# Mutating a minibinder against a DUF4262 protein

The binder covers a surface made mostly of loops on a DUF4262 domain-containing protein from Pseudactinotalea. Nonpolar leucines and prolines lie there among charged side chains.

Target sequence: MATDRYLRSMLEKVEKFGWGLVHVGESCSEPGCENEHEGEEPPFTYTVGLAGWGHPELLVHGLTAAEAEPLLNDLGERIKRGQSFVHGQALGCEHCEAELMFTRVLDTSDLVVLGQLYADECQALQVVWQDWQHRYPWDKGYNRWRFPQQLAGLPPMELRV

Starting minibinder, 65 residues: SSEEYLMFPNLKNEKIKEKLREYFPELYEKYKDKLGQEFEPPEGYELVYQVNLGKDSIYQVRKIQ

Here is the predicted structure of the unmutated complex.
């Protein structure tokens, strides 16, 4: 449960910058951090404020804050410029051959800041990324040991040929 | 022939079921009688992946060639 001070700070970021980011599971993961209690669950990051642009919030699992921040901020800028993303949509990477997949989040209860700010009306898409072999977590051969990306919604129902 | 991926939502949480019905009504109608039941792959299919949504599970299956 986030404090009132934290919530006010987040709302200020949303008003000034358009959205904010919430990093969960990241306390101190940089090299040289002397004391990190190992959570067995990978971290996740989500946006606060994209609803003001008429878009679901974005959630990414299994990336550090340093990895998630540029990804979600780039997507936020695209949304600010008028792009929208929907469940089942893929987005290519400009600098790599990997894709992103957007999926509808079915259970937003872990997105506690959104629940505190927007009650039970929040909508979110998960940004699902690929492993080094360009596989999604639902694909055969996905390296879930190296890339423990938790899914928060259903994989797309498209047939794979 | 084409490879097929099916997903069987073993969903017991009522709020998640409600969201499934809201967002994926055709899938909900297809599996509503099996939601919350023990998972068994359909005949001719094998389990490929299990996805957890809290205490609930979703299973991906593939047709055995």
């Amino acid at each position: 449960m986030a404090t009132d001070r934290y919530l006010r700070s987040m709302l200020e970021k949303v008003e000034k910058f358009g959205w904010g980011l919430v990093h969960v599971g990241e306390s101190c993961s940089e090299p040289g951090c002397e004391n990190e209690h190992e959570g067995e669950e990978p971290p996740f990051t989500y946006t606060v404020g994209l609803a003001g642009w008429g878009h679901p919030e974005l959630l990414v699992h299994g990336l550090t804050a340093a990895e998630a921040e540029p990804l979600l901020n780039d997507l936020g800028e695209r949304i600010k410029r008028g792009q929208s993303f929907v469940h089942g949509q893929a987005l290519g990477c400009e600098h790599c051959e990997a894709e992103l997949m957007f999926t509808r989040v079915l259970d937003t209860s872990d997105l506690v800041v959104l629940g505190q700010l927007y009650a039970d009306e929040c909508q979110a898409l998960q940004v699902v990324w690929q492993d080094w072999q360009h596989r999604y977590p639902w694909d055969k051969g996905y390296n879930r040991w190296r890339f423990p990306q938790q899914l928060a919604g259903l994989p797309p129902m498209e047939l794979r040929v | 022939s084409s490879e097929e991926y099916l997903m069987f939502p073993n969903l017991k949480n009522e709020k998640i079921k409600e969201k499934l019905r809201e967002y994926f009504p055709e899938l909900y109608e297809k599996y509503k009688d099996k939601l919350g039941q023990e998972f068994e792959p359909p005949e001719g299919y094998e389990l490929v992946y299990q996805v957890n949504l809290g205490k609930d599970s979703i299973y991906q299956v593939r047709k055995i060639q």

All structures and binding outcomes here are computational predictions, and none has been measured. Each round makes one mutation in the current lead, the best design so far, beginning with the starting minibinder.

## Arg62Trp

If the Arg62Trp variant were built, would it bind the target better than the starting design? Probably not; they are predicted to be even.

In the binder's third strand, Arg62 rests against target Lys140, bringing positive charges together. Tryptophan removes that pairing but finds no lasting partner. The binder shifts, gaining contacts through Tyr49 and Asn52 and losing others through Leu53 and Ile58. These changes may cancel, and Arg62 stays.

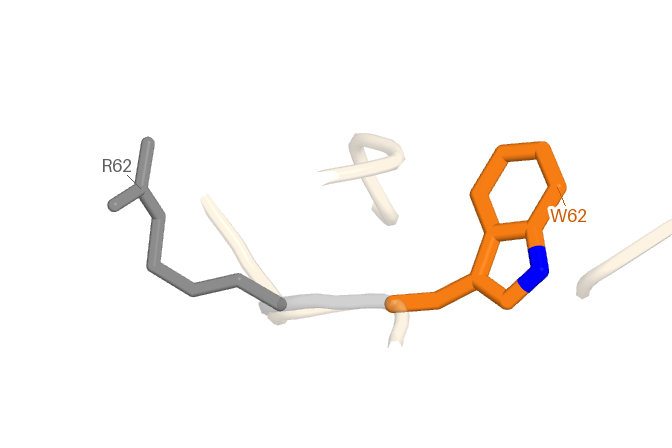
Arg62Trp, with the old side chain gray and the new one orange; target residues, blue in the close-ups, are too distant to appear here. These views use one predicted model apiece and draw its polar contacts as dashes; only those that persist from model to model count as bonds in the text.

## Pro41Leu

Is Pro41Leu harmful or helpful to the modelled complex? Helpful, and the variant becomes the current lead.

Neither residue at this binder loop position keeps contact with the target. Elsewhere, binder Val48 and Tyr49 settle against target Trp138, Tyr49 trades target Pro137 for Leu154, and binder Arg62 no longer holds its charge near target Lys140. The benefit appears indirect, perhaps because replacing a rigid proline lets the second strand adjust.

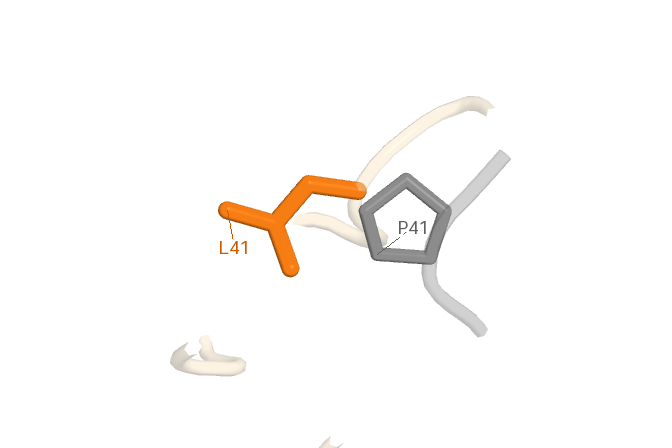
Pro41Leu, with no target residue near enough to draw.

## Lys19Met

Does Lys19Met leave predicted affinity intact? No, it drops, so the lysine stays.

Lys19, in the binder's first helix, only grazes target Leu106. Nonpolar methionine fits more closely against that leucine, but binder Tyr49 leaves target Trp138, Leu154 and Pro155. New contacts with target Arg144 and Met157 apparently fail to compensate.

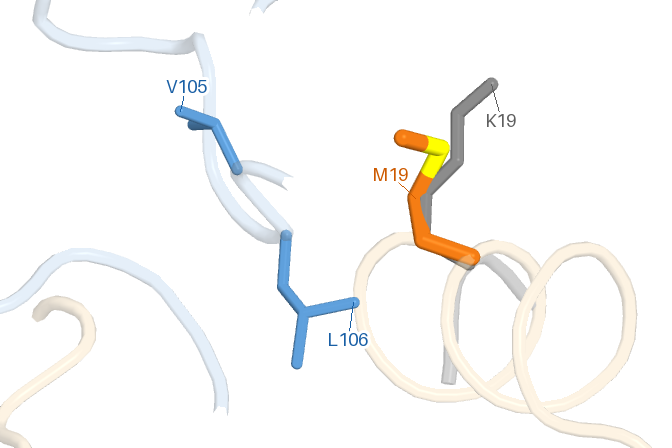
Lys19Met beside target Val105 and Leu106.

## Gly54Glu

Suppose Gly54Glu is introduced. Is binding predicted to drop? Yes, and the mutation is set aside.

Gly54, in a binder loop, brushes target Asp107. Glutamate forms a hydrogen bond to target Ser109 and, through its backbone, to Asp107, but also puts a negative charge beside that aspartate. Repulsion may outweigh the new bonds, as may the loss of packing on target Trp138 and Leu154 by binder Val48 and Tyr49.

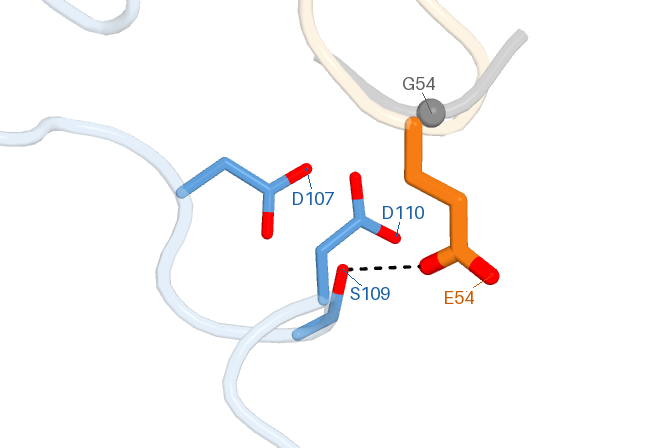
Gly54Glu with target Asp107, Ser109 and Asp110.

## Leu47Tyr

Would a Leu47Tyr variant beat the current lead at binding? Probably not; the prediction is a tie, and Leu47 remains.

At this position in the binder's second strand, neither side chain steadily engages the target, so the larger ring has little to offer. Elsewhere, binder Arg62 meets target Lys140, while binder Tyr49 loses target Leu154.

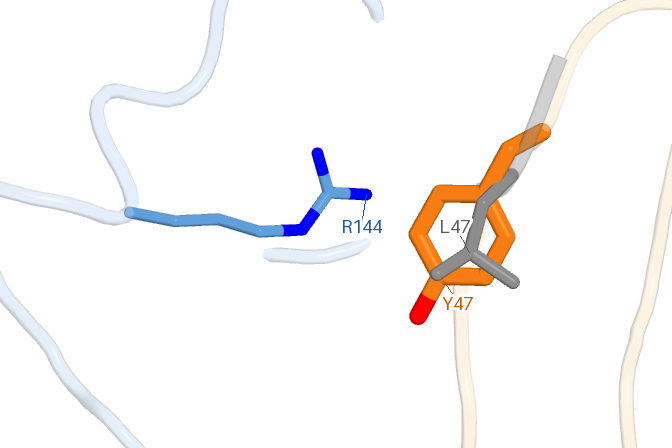
Leu47Tyr with target Arg144.

## Val51Leu

Does Val51Leu harm or help the predicted complex? Neither; it is roughly neutral, and valine is kept.

Val51, also in the binder's second strand, lies against target Leu151, Ala152 and Gly153. Leucine keeps Leu151 and Gly153 but gives up Ala152, while binder Tyr49 exchanges target Leu154 and Pro155 for Pro137. This nonpolar stretch seems to accept either aliphatic side chain.

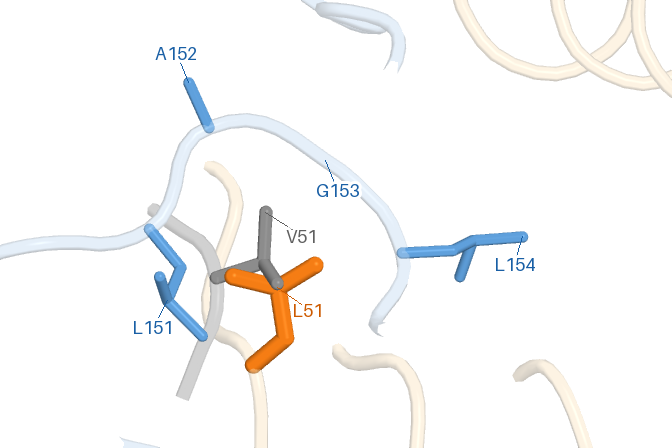
Val51Leu with target Leu151, Ala152, Gly153 and Leu154.

## Leu53Lys

Is computed affinity preserved with Leu53Lys? No, it falls, and the current lead stands.

From the binder's second strand, Leu53 presses against target Leu106 and Asp107. Lysine keeps Asp107 and forms a salt bridge with target Asp110, but loses Leu106. The binder also shifts, and its Tyr49 parts from target Trp138, Leu154 and Pro155. The charge pair seems a poor exchange for that nonpolar packing.

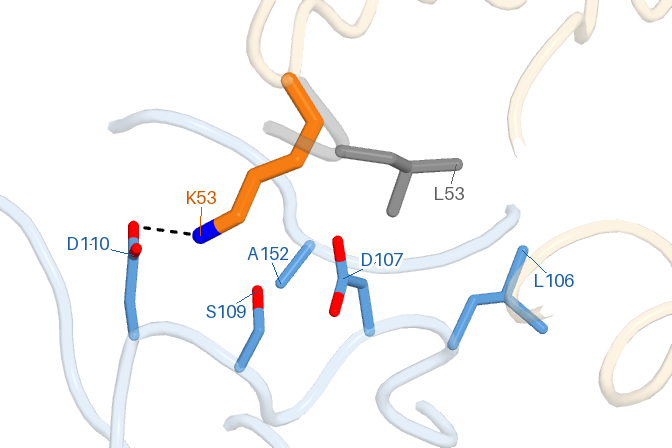
Leu53Lys with target Leu106, Asp107, Ser109, Asp110 and Ala152.

## Gln60Glu

Assume Gln60Glu is introduced. Is binding predicted to drop? No, it is predicted to rise greatly, and this variant becomes the current lead.

Gln60, in the binder's third strand, makes only glancing contact with target Pro155. Glutamate is almost the same size but negatively charged, and it forms a salt bridge with target Arg160. Binder Tyr5 also comes to rest on that arginine. Matching its charge without adding bulk probably explains the gain.

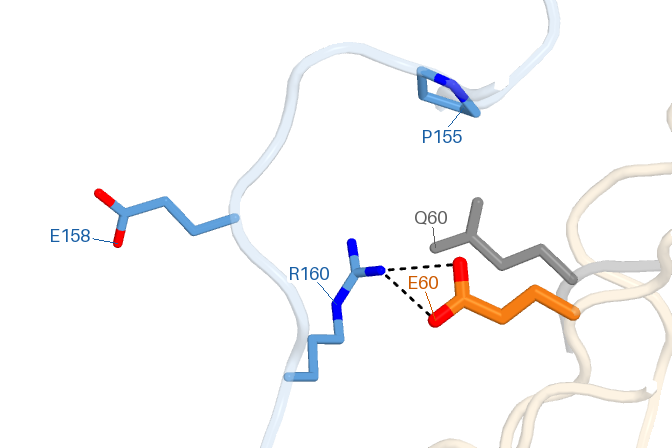
Gln60Glu with target Pro155, Glu158 and Arg160.

## Lys19Met alongside Glu60

If Lys19Met were built into the binder that now carries Glu60, would it beat the current lead? Probably not; it is predicted to fall far short and is discarded.

Lysine still just skims target Leu106, but with methionine the binder cannot be placed reliably on the target. There are thus no trustworthy new contacts to explain the loss.

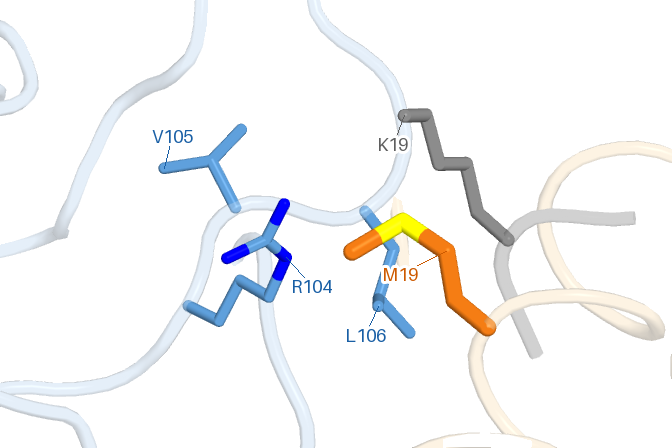
Lys19Met with target Arg104, Val105 and Leu106.

## Lys19Phe

Is Lys19Phe harmful or helpful to the modelled complex? Very harmful, so Lys19 is retained.

An aromatic ring might seem a better neighbour for target Leu106 than lysine, yet no convincing binding arrangement emerges. The cause is unclear, although both methionine and phenylalanine suggest that this helix position is a poor place for a nonpolar replacement.

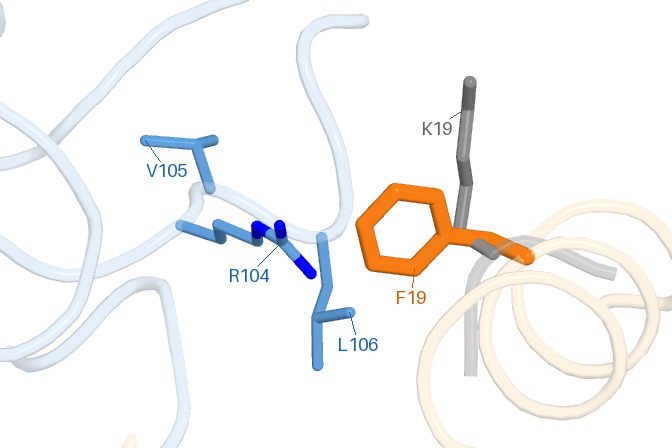
Lys19Phe with target Arg104, Val105 and Leu106.

## Lys19Arg

Does Lys19Arg leave predicted affinity intact? No, it drops sharply, and the current lead is unchanged.

Arginine keeps the positive charge and engages the target more than lysine does. It lies against target Leu106 and Thr108, and hydrogen-bonds to Thr108 and the backbones of Leu106 and Cys122. Binder Lys15 and Ile16 gain contacts too. However, binder Tyr5, Phe24 and Val51 lose target Arg160, Leu106 and Ala152, respectively. The new bonds may come at the expense of the wider fit, and charge alone evidently does not account for the preference for lysine.

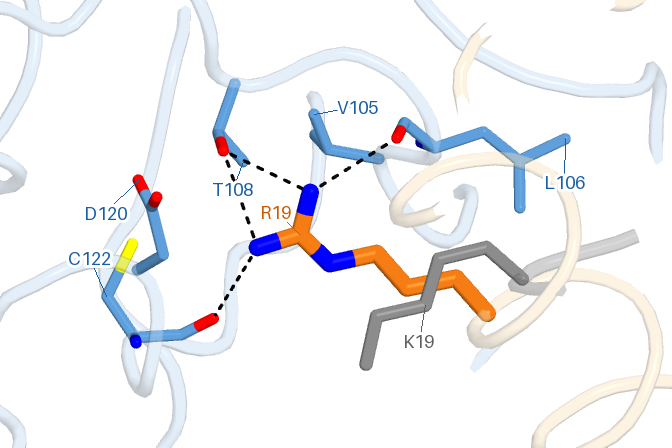
Lys19Arg with target Val105, Leu106, Thr108, Asp120 and Cys122.

## Glu60Trp

With Glu60Trp introduced, is binding expected to drop? Yes, it is predicted to weaken, and glutamate stays.

Tryptophan lays its ring against target Pro155 and Leu159 but gives up the salt bridge to Arg160. Binder Tyr5 loses that arginine too, binder Val51 leaves target Gly153, and the backbone hydrogen bond between binder Asn52 and target Leu151 disappears. Added nonpolar surface seems unable to replace the charge pair.

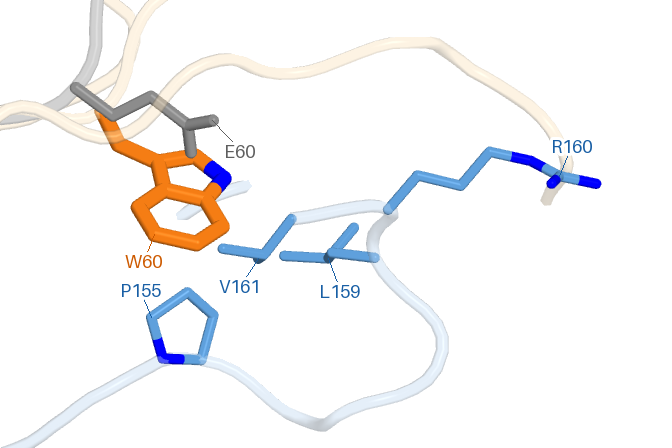
Glu60Trp with target Pro155, Leu159, Arg160 and Val161.

## Phe24Leu

Would a Phe24Leu variant bind better than the current lead? Probably not; it is predicted to be far worse and is dropped.

Phe24, in a binder loop, contacts target His87, Leu106 and Leu154, bridging segments far apart in sequence. With leucine, the model finds no dependable placement for the binder. The broad aromatic ring may be needed to span this patch.

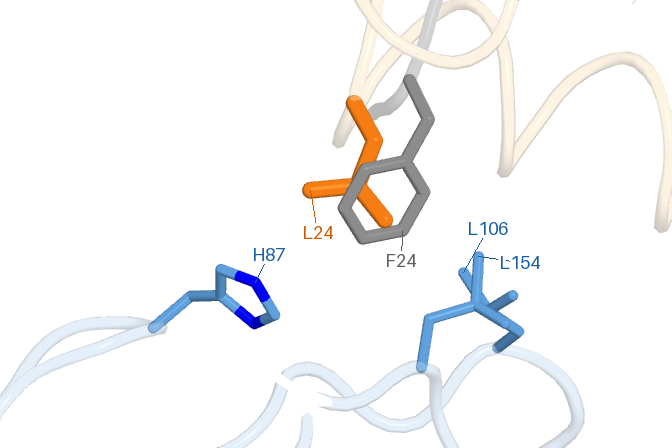
Phe24Leu with target His87, Leu106 and Leu154.

## Glu60Asn

Does Glu60Asn help or harm the predicted complex? It harms it, so Glu60 is kept.

Shorter and uncharged, asparagine loses the salt bridge with target Arg160 and scarcely reaches Leu159. Binder Tyr5 again leaves Arg160, and binder Arg62 approaches the like charge of target Lys140. Since glutamine and asparagine both trail glutamate, polarity alone appears insufficient here.

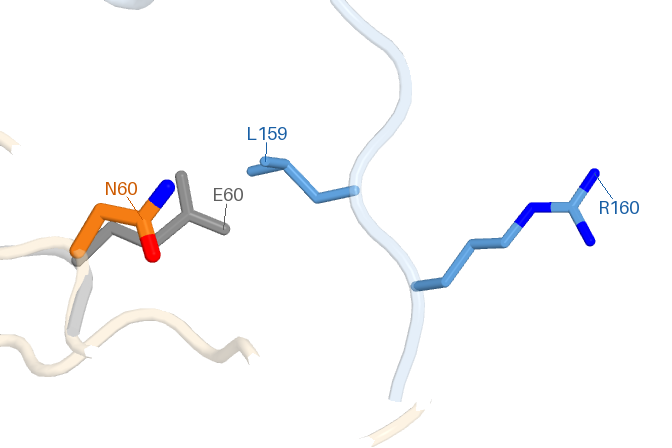
Glu60Asn with target Leu159 and Arg160.

## Leu53Trp

Is computed affinity preserved with Leu53Trp? No, it falls steeply, and leucine remains.

In the current lead, Leu53 fits against target Leu106, Asp107 and Ala152. Tryptophan instead meets target Leu151, Leu154 and Pro155. Its strand neighbours Tyr49 and Val51 lose contacts, and binder Asn52 loses its backbone hydrogen bond with target Leu151. The ring is probably too bulky for leucine's place and unsettles the strand.

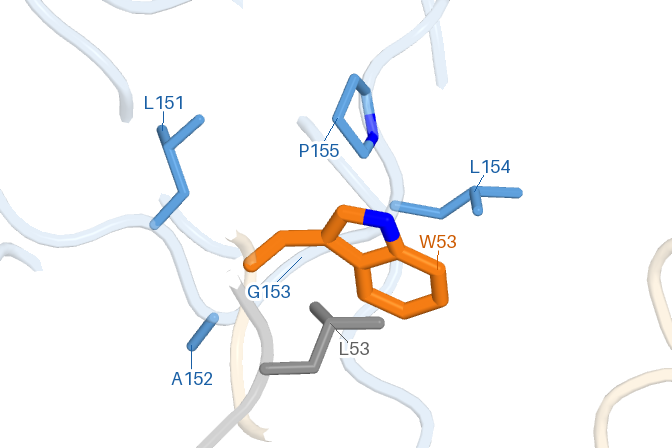
Leu53Trp with the target stretch from Leu151 to Pro155.

## Pro9Phe

Assume Pro9Phe is introduced. Is binding predicted to drop? No, it is predicted to rise, making this variant the current lead.

Position 9 lies in the binder's first strand, where neither residue has a steady partner on the target. Elsewhere, the backbone of binder Tyr23 gains a hydrogen bond to target Arg104. Phenylalanine generally suits a strand better than proline, so it may help the fold, but the contacts do not establish the cause.

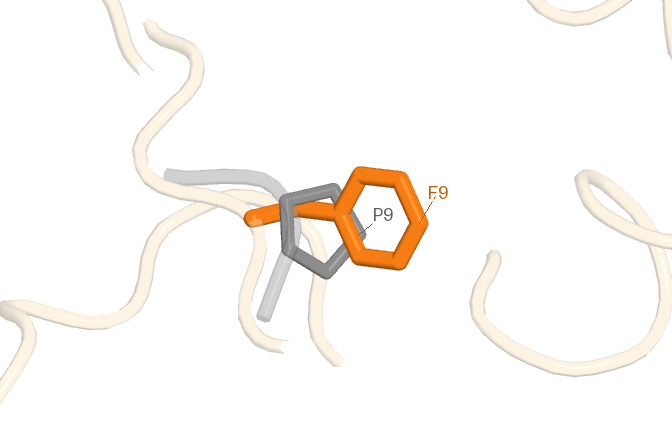
Pro9Phe, with no target residue near enough to draw.

## Tyr23Trp

If Tyr23Trp were built, would it beat the current lead at binding? Probably not; they are predicted to be level, and tyrosine stays.

Tyr23, in the binder's first helix, leans on target Arg104 and Leu106. Tryptophan covers the same residues but loses the backbone hydrogen bond to Arg104. The larger ring finds no additional partner.

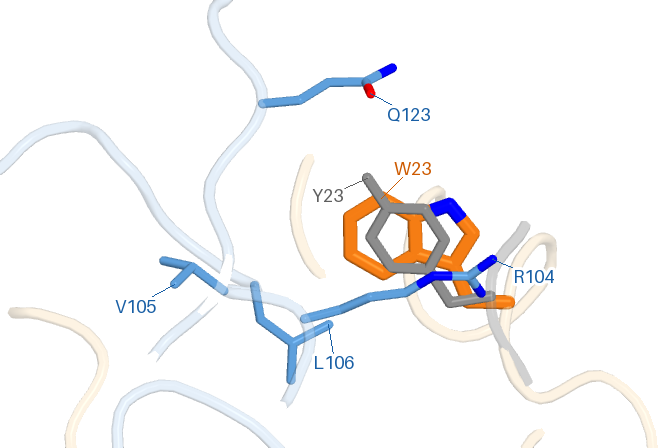
Tyr23Trp with target Arg104, Val105, Leu106 and Gln123.

## Tyr23Met

Is Tyr23Met harmful or helpful to the modelled complex? Neither; it is about neutral and is not carried forward.

Methionine preserves both the packing and the backbone hydrogen bond with target Arg104, while letting go of Leu106. An aromatic ring therefore seems optional here.

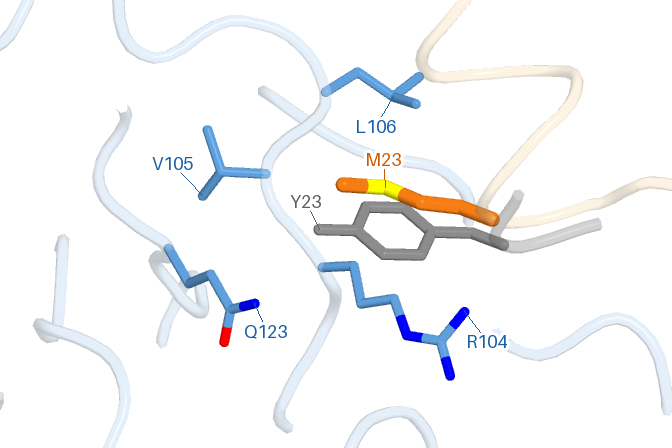
Tyr23Met with target Arg104, Val105, Leu106 and Gln123.

## Tyr23Ser

Does Tyr23Ser leave predicted affinity intact? Yes, it is about the same, and the current lead stands.

Small, polar serine gives up tyrosine's packing against target Arg104 and Leu106 but makes a hydrogen bond to Arg104. Binder Lys19 settles more closely on Leu106, which may offset the loss.

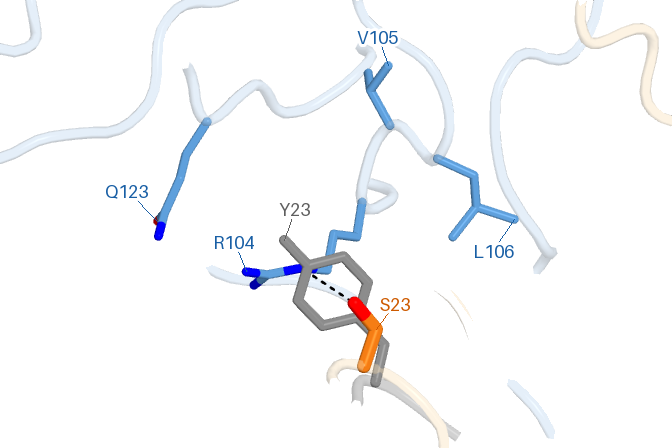
Tyr23Ser with target Arg104, Val105, Leu106 and Gln123.

## The resulting design and the target's preferences

The best design carries Pro9Phe, Pro41Leu and Gln60Glu, and is predicted to bind far better than the starting minibinder.

Final sequence: SSEEYLMFFNLKNEKIKEKLREYFPELYEKYKDKLGQEFELPEGYELVYQVNLGKDSIYEVRKIQ

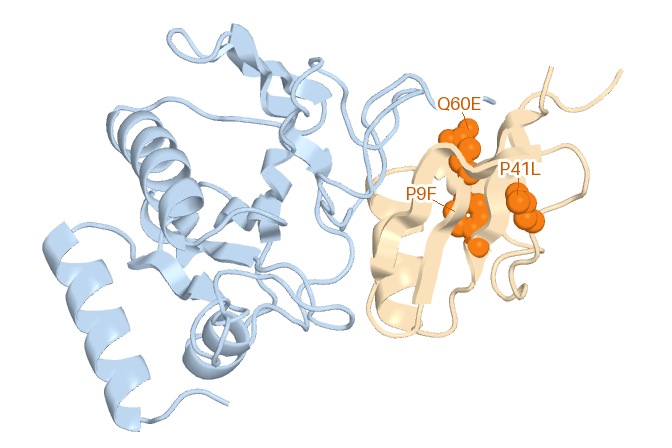
The whole final complex, with the target pale blue, the binder pale orange and the side chains that differ from the start as orange spheres.

The predictions favor a binder whose second strand lies along the target's loops. Binder Val48 and Tyr49 cover target Trp138, Tyr49 also reaches Leu151 and Pro155, and binder Asn52 pairs its backbone with target Leu151. Medium-sized aliphatic side chains suit this strand: valine or leucine at position 51, and leucine at 53.

Beyond that strand, the predictions favor glutamate at binder position 60 to pair with target Arg160, and phenylalanine at 24 against target His87 and Leu154. Lysine is preferred at binder position 19, although its light contact does not explain why. Position 23 accepts large and small side chains, while phenylalanine at 9 and leucine at 41 appear to help indirectly.

The binder changes that the predictions disfavor are losing the negative charge at 60, shrinking Phe24 to leucine, putting lysine or tryptophan at 53, placing glutamate at 54 beside target Asp107, and replacing Lys19. Several of these add local contacts while losing others, so a new contact is best judged by what happens to the rest of the interface.